# Nanobody substitutions against signal recognition particle 9 kDa protein

The target is the signal recognition particle 9 kDa protein from Heterotrichida, possibly a single domain of it.

Target sequence: MVKFRDWDEFSIKGWELATNNPESTRWLLKWNSHRGEFKVKVTSAKQTYTYSLSNFEAEFNKVKQFSLTMTRLLSHSEESKKTKKKQRSRQ

Starting nanobody (VHH), numbered sequentially along the chain: QVQLQESGGGLVQAGGSLRLSCAASGNISSIALMGWYRQAPGKEREFVAGILNDVSAYADSVKGRFTISRDNAKNTVYLQMNSLKPEDTAVYYCAADDSDYGEVYWGQGTQVTVSS

Modelled complex:
């Protein structure tokens, strides 16, 4: 697991994982109540990258943009795009 | 509606250098993240380098030998490739992420061949 202190560096490495291995890459935003912090995590196979948000309000827009980018990259195939649309429509 | 045009590929001897260029045109105002990928014959496409704002990152296999840079005035991203090895032989693709429009754009690729 690699912890990044720079958001832009984390974003580029996340982009690397998502484009190289879109079917095996997953990402999430996690709240840790014990430490009072949010973390963004990208994982693929044995590679895991993390970034801890120091201030969620100040960093919200960059997390939002990252989530949009990950969604696009992870739905690269036509079949994957169709499946994700159906799942979103049902909710 | 973004077009990416790669150039600068060619044949070079091992130990040599090449500089690839990727010019972006069209509705490029929201292009932030750009990068380079490569695909060797019979292998999967792999990440080479990326640049976002003033921050760059590299695949381990090219770190210290390749440098990605960006000229915002020309809307062009460069890949300076030094100390080239035969295993760097591949088609190199430029990619750009337009986060405002939800699109990822790819160029058609430029061939780099490194002879021993």
């Amino acid at each position: 697991m690699v912890k990044f202190r720079d958001w832009d560096e984390f974003s580029i490495k996340g982009w690397e994982l998502a484009t190289n291995n879109p079917e095996s890459t997953r990402w999430l935003l996690k709240w840790n109540s014990h430490r009072g912090e949010f973390k963004v995590k990208v994982t693929s196979a044995k590679q895991t990258y993390t970034y801890s948000l120091s201030n969620f309000e100040a960093e919200f827009n960059k997390v939002k943009q990252f989530s949009l980018t990950m969604t696009r990259l992870l739905s690269h195939s036509e079949e994957s795009k169709k499946t994700k649309k159906k799942q979103r429509s049902r909710q | 509606q973004v077009q990416l045009q790669e150039s600068g590929g060619g044949l070079v001897q091992a130990g040599g250098s090449l500089r690839l260029s990727c010019a972006a045109s069209g509705n490029i105002s929201s292009i932030a993240l750009m990068g380079w990928y490569r695909q060797a014959p019979g292998k999967e496409r792999e990440f080479v380098a990326g640049i976002l704002n003033d921050v760059s990152a590299y695949a381990d296999s090219v770190k210290g030998r390749f440098t990605i840079s960006r000229d915002n005035a020309k809307n062009t991203v460069y890949l300076q490739m030094n100390s080239l090895k035969p295993e760097d032989t591949a088609v190199y693709y430029c990619a750009a992420d337009d986060s405002d429009y939800g699109e990822v754009y790819w160029g058609q690729g430029t061939q780099v061949t490194v002879s021993s």

All structures and binding effects here come from prediction, not from laboratory measurement.

## 1. G102T

Honestly, the G102T mutant looks like a step backward in the prediction. Neither the starting binder nor this CDR3 mutant can be placed reliably on the target, so contacts offer no explanation. The starting design remains the baseline.

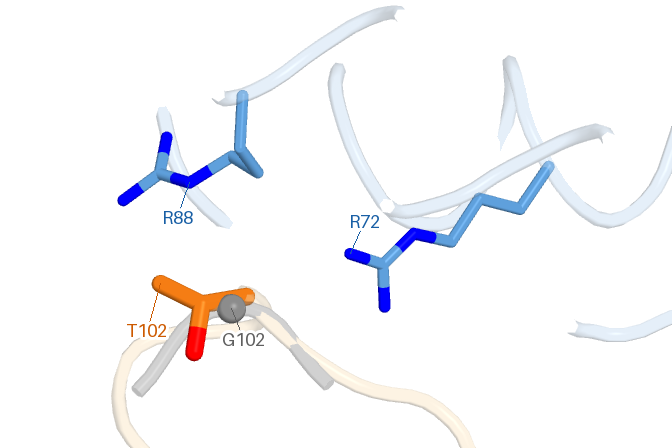
G102T with the old binder overlaid on the new pose, showing the old side chain in gray, the new in orange and target R72 and R88 in blue. Each close-up shows one of several predicted models, with close polar atoms joined by dashes; only those that persist from model to model count as bonds in the text.

## 2. D97L, D100E, Y101R

If the binder takes on D97L, D100E and Y101R in CDR3, its predicted engagement with the target is enhanced. A defined pose emerges. L97 nestles against target W15, T69 and L73, the E100 backbone hydrogen-bonds to target R72, and R101 grazes that same arginine. Leucine plausibly suits this largely nonpolar patch better than a charged aspartate, but the substitutions arrive together and share the credit. This mutant becomes the baseline.

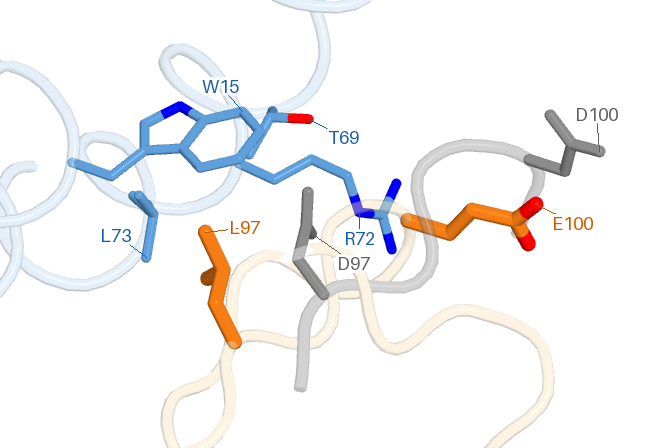
D97L and D100E with target W15, T69, R72 and L73.

## 3. L97Y

Computed for L97Y: weaker binding to the target. Tyrosine keeps target W15 and L73 but loses T69. Binder Y37 gains a hydrogen bond to target T19 and binder V104 meets target L73, without making up the difference. The flat ring may fit this patch less well than leucine, which stays.

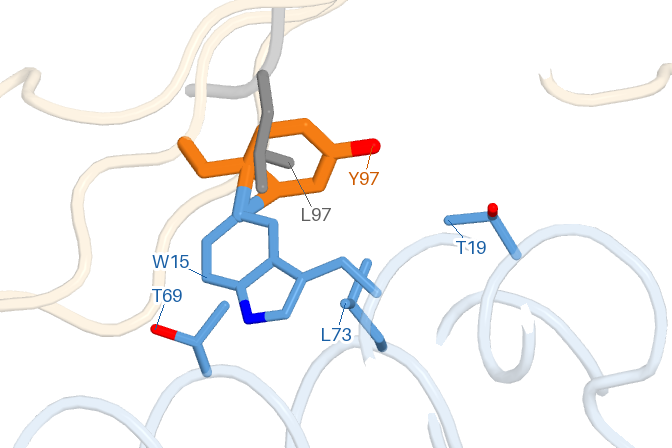
L97Y with target W15, T19, T69 and L73.

## 4. L33I

Basically, L33I pushes predicted binding upward. Either side chain at this CDR1 position rests against target I12 and W15, but with isoleucine, binder Y37 and A95 also reach W15. The change in branching may let the binder close more snugly around the tryptophan. I33 joins the baseline.

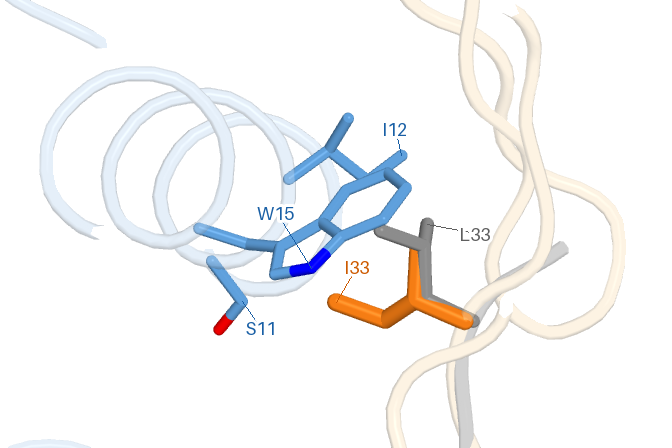
L33I with target S11, I12 and W15.

## 5. A57P

Honestly, the A57P mutant looks like a large step backward in the prediction. Alanine and proline both touch target I12 from CDR2, so the contacts do not explain the drop. Proline removes a backbone NH and restricts the chain, which may strain the local structure. A57 stays.

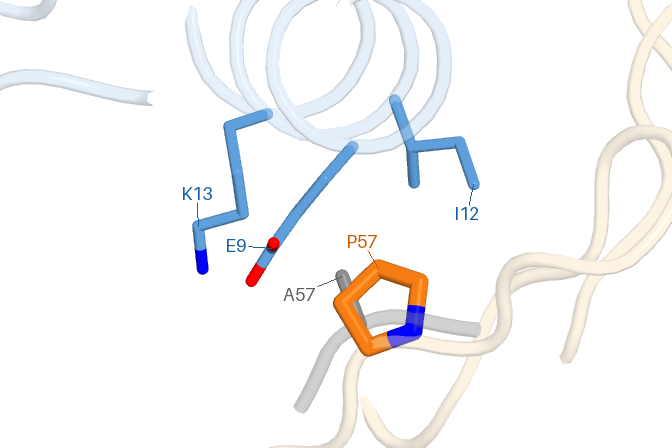
A57P with target E9, I12 and K13.

## 6. R101Y

If the binder takes on R101Y, its predicted engagement with the target is about the same. Arginine only brushes target R72 and H76, while the restored tyrosine hydrogen-bonds to H76 through its backbone. This suggests that R101 is not essential to the gain in mutant 2. The baseline keeps R101.

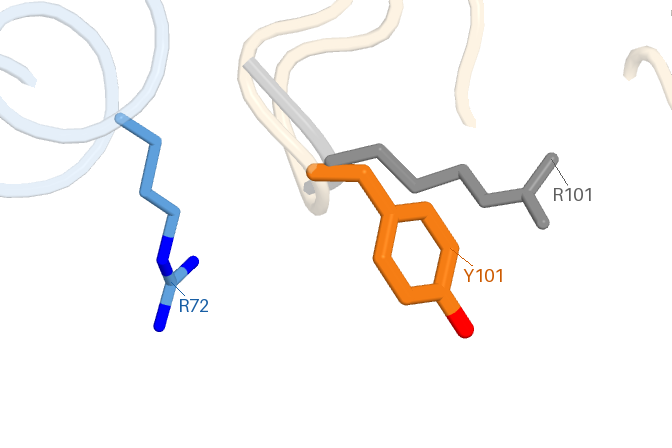
R101Y with target R72.

## 7. G102V

Computed for G102V: much weaker binding to the target. Glycine lies lightly alongside target T69, R72, L73 and H76. Valine presses against T69 and R72, and binder A57 reaches target K13, but the backbone hydrogen bond from binder S99 to T69 disappears. With threonine also unfavorable, CDR3 may need glycine's small size or flexibility here. G102 stays.

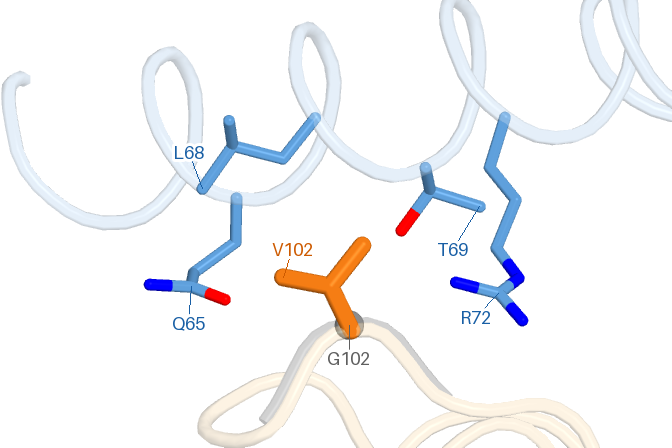
G102V with target Q65, L68, T69 and R72, the old binder overlaid on the new pose.

## 8. S99G

Basically, S99G pushes predicted binding neither up nor down. The backbone hydrogen bond from this CDR3 position to target T69 survives, and another forms to target Q65. The serine side chain seems dispensable, as fits a contact made by the main chain. The baseline retains S99.

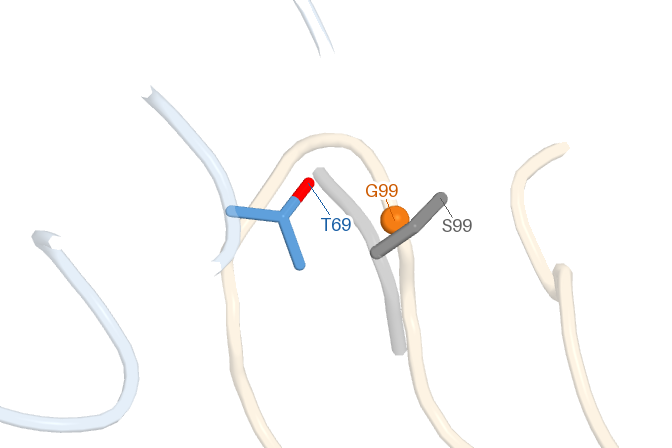
S99G with target T69.

## 9. V55S

Honestly, the V55S mutant looks like an improvement in the prediction. Valine in CDR2 sits against target D6, D8 and E9, a nonpolar group among carboxylates. Serine hydrogen-bonds to D6 and stays against D8, which binder N53 now also leans on. A small hydroxyl probably suits this acidic corner better. S55 enters the baseline.

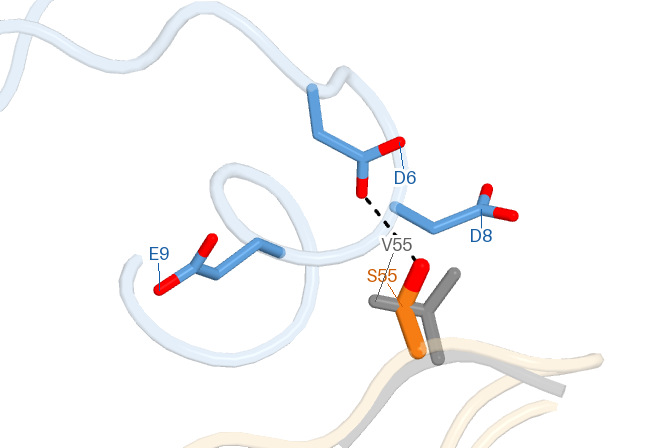
V55S with target D6, D8 and E9.

## 10. R101W

If the binder takes on R101W, its predicted engagement with the target is impaired. Like arginine, tryptophan only skims target R72 and H76. The losses are in the framework: binder Y37 leaves target N20, and binder R45 loses hydrogen bonds to the target T19 backbone and to N20. Since tyrosine is tolerated, the larger indole may be shifting how the binder sits. R101 stays.

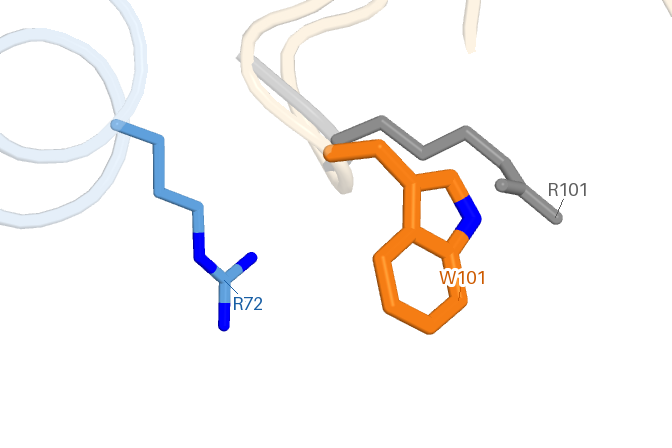
R101W with target R72.

## 11. G50F, S55G, S56A

Computed for G50F, S55G and S56A together: much weaker binding to the target. With these CDR2 substitutions, the pose changes. Position 50, formerly just grazing target I12, now puts phenylalanine against target W15, T69 and L73, the patch that binder L97 occupies in the baseline. G55 and A56 make no lasting contact, so the hydrogen bond to target D6 is gone. No single substitution can be blamed, and none is kept.

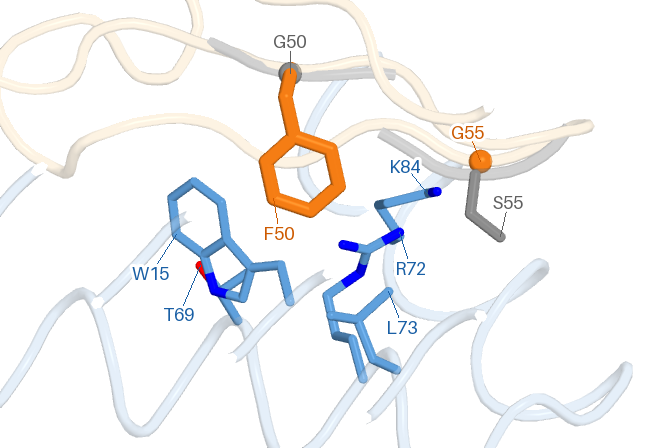
G50F and S55G with target W15, T69, R72, L73 and K84, the old binder overlaid on the new pose.

## 12. G50Y, Y58W, G102E

Basically, G50Y, Y58W and G102E together push predicted binding far downward. The mutant has no reliable placement. In the baseline, G50 and Y58 in CDR2 lightly touch target I12 and K13 respectively, and the G102 backbone hydrogen-bonds to target H76. Every substitution adds bulk, so crowding is plausible, though its source is unresolved. The baseline is unchanged.

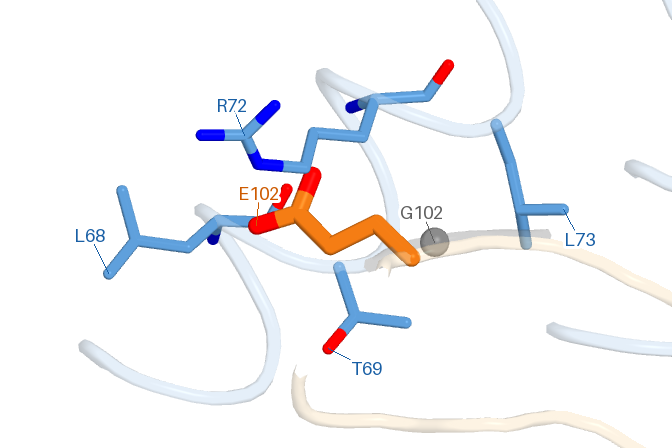
G102E with target L68, T69, R72 and L73, the mutant overlaid on the baseline pose.

## 13. I33H, S55I, A95F

Honestly, the I33H, S55I and A95F mutant looks like a major step backward in the prediction. The binder docks differently. H33 still meets target I12 and W15, but position 55 leaves target D6 and D8 for H76, and CDR3 position 95 trades target W15 for I12. Lost polar pairing or added bulk could be responsible, and this mutant cannot separate them. All are dropped.

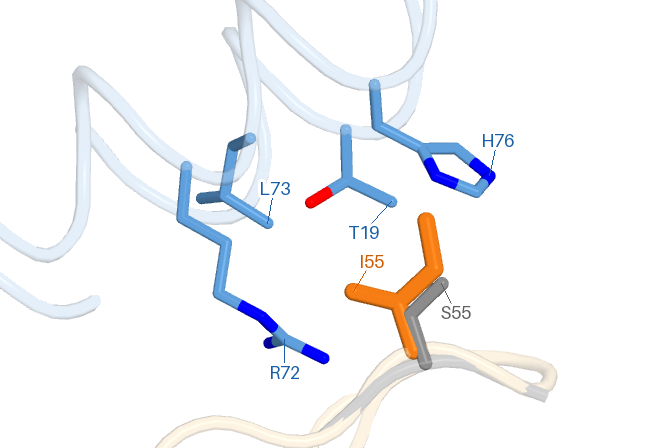
S55I with target T19, R72, L73 and H76, the old binder overlaid on the new pose.

## 14. L97I

If the binder takes on L97I, its predicted engagement with the target is severely impaired. Isoleucine keeps target W15 and T69 but misses L73. Binder Y37 loses target N20, and binder R45 loses hydrogen bonds to target T19 and N20. New hydrogen bonds (binder F47 backbone to target N20, binder S99 to target Q65) and a salt bridge from binder E103 to target R72 do not compensate. Shape appears decisive, since neither tyrosine nor isoleucine spans the whole patch. L97 stays.

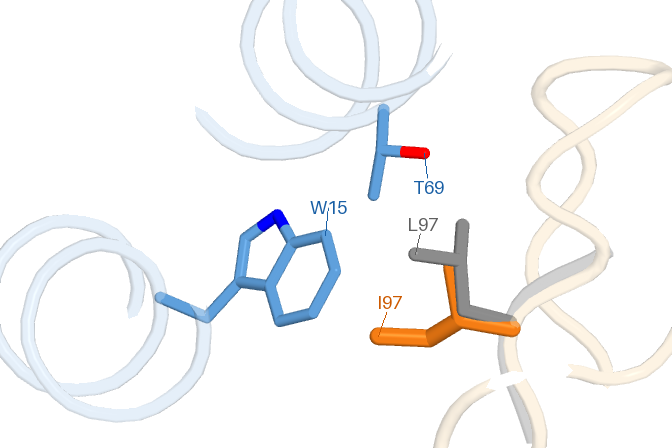
L97I with target W15 and T69, the old binder overlaid on the new pose.

## 15. N53Y, S55K, R101W

Computed for N53Y, S55K and R101W together: much weaker binding to the target. No dependable pose remains. In the baseline, N53 and S55 in CDR2 hydrogen-bond to target D8 and D6 respectively, while R101 is peripheral. Lysine might seem a match for these aspartates, but it does not rescue this combination. R101W is already unfavorable alone, so the CDR2 share of the loss is uncertain. None is kept.

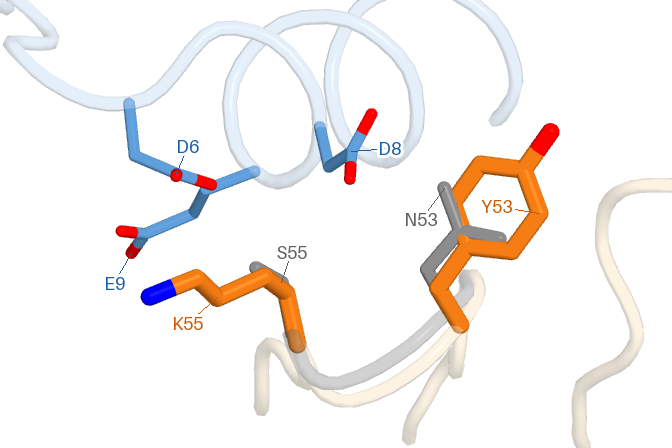
S55K and N53Y with target D6, D8 and E9, the mutant overlaid on the baseline pose.

## 16. L52I

Basically, L52I pushes predicted binding sharply downward. Both side chains lie against target D8 and I12, yet binder Y37 again loses target N20, and binder R45 loses hydrogen bonds to target T19 and N20. Branching nearer the CDR2 backbone may tilt the binder enough to loosen these framework contacts. L52 stays.

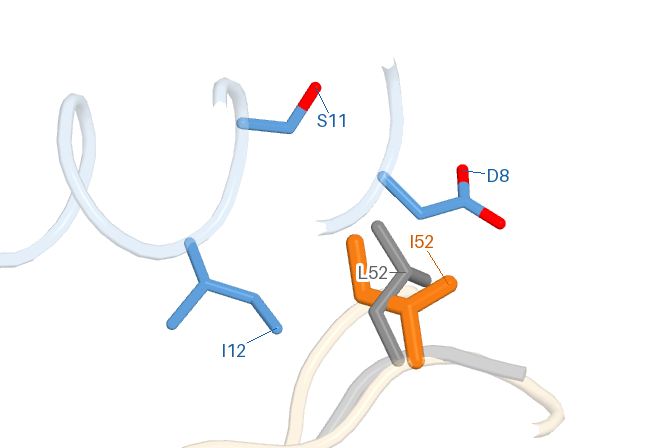
L52I with target D8, S11 and I12.

## 17. S56T, E103I, V104T

Honestly, the S56T, E103I and V104T mutant looks like an improvement in the prediction. In CDR2, T56 stays marginal near target E9 and I12. In CDR3, I103 rests against target H76, as glutamate does in the baseline. Where V104 only brushes target W15, T19 and L73, T104 sits against W15 and T19 and hydrogen-bonds to both. Binder G102 gains a main-chain hydrogen bond with the target L73 backbone, while binder N53 eases off target D8 but keeps its hydrogen bond. Threonine's hydroxyl at 104 is a plausible contributor, though it is not tested alone. All are carried forward.

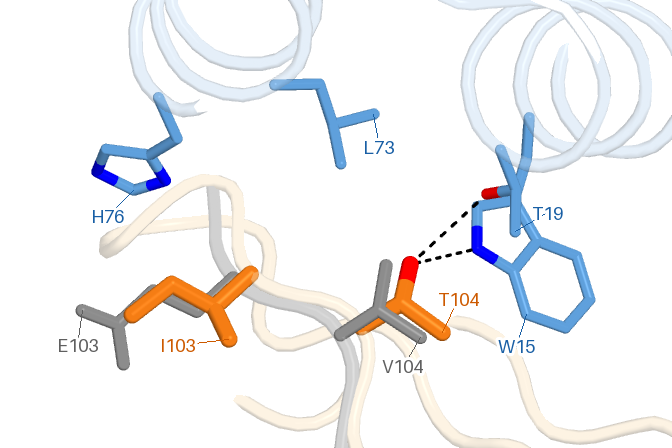
V104T and E103I with target W15, T19, L73 and H76.

## What this target wants from a binder

The best design overall is mutant 17, carrying L33I, V55S, S56T, D97L, D100E, Y101R, E103I and V104T. It has a confidently modelled interface and is predicted to bind far better than the start.

Final sequence: QVQLQESGGGLVQAGGSLRLSCAASGNISSIAIMGWYRQAPGKEREFVAGILNDSTAYADSVKGRFTISRDNAKNTVYLQMNSLKPEDTAVYYCAALDSERGITYWGQGTQVTVSS

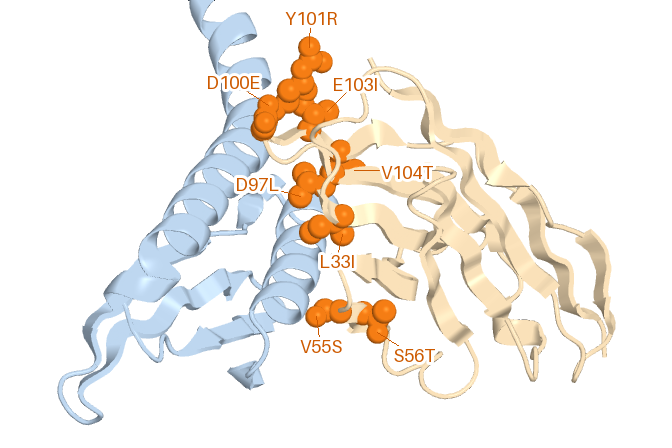
The final complex, with the target pale blue, the binder pale orange and side chains that differ from the start as orange spheres.

The predictions favor closely fitted nonpolar side chains around the target's helical I12, W15 and L73, supplied by binder I33, F47, L52, A57, A95 and L97. Branching matters: isoleucine is preferred at 33, but leucine at 52 and 97.

Around that core, they favor small polar groups, with binder N53 and S55 facing target D8 and D6, and binder T104 facing target W15 and T19. CDR3 holds target T69, L73 and H76 through the backbone of S99 and G102, with I103 resting against H76. The framework contributes too: binder Y37, R45 and W106 gather around target T19 and N20, and binder E44 forms a salt bridge with target K46.

The predictions disfavor replacing binder G102, placing proline at 57 or tryptophan at 101, and the tested combinations with aromatics at 50. Several unfavorable mutants keep local contacts while losing framework contacts to target T19 and N20, so a substitution is best judged across the whole interface.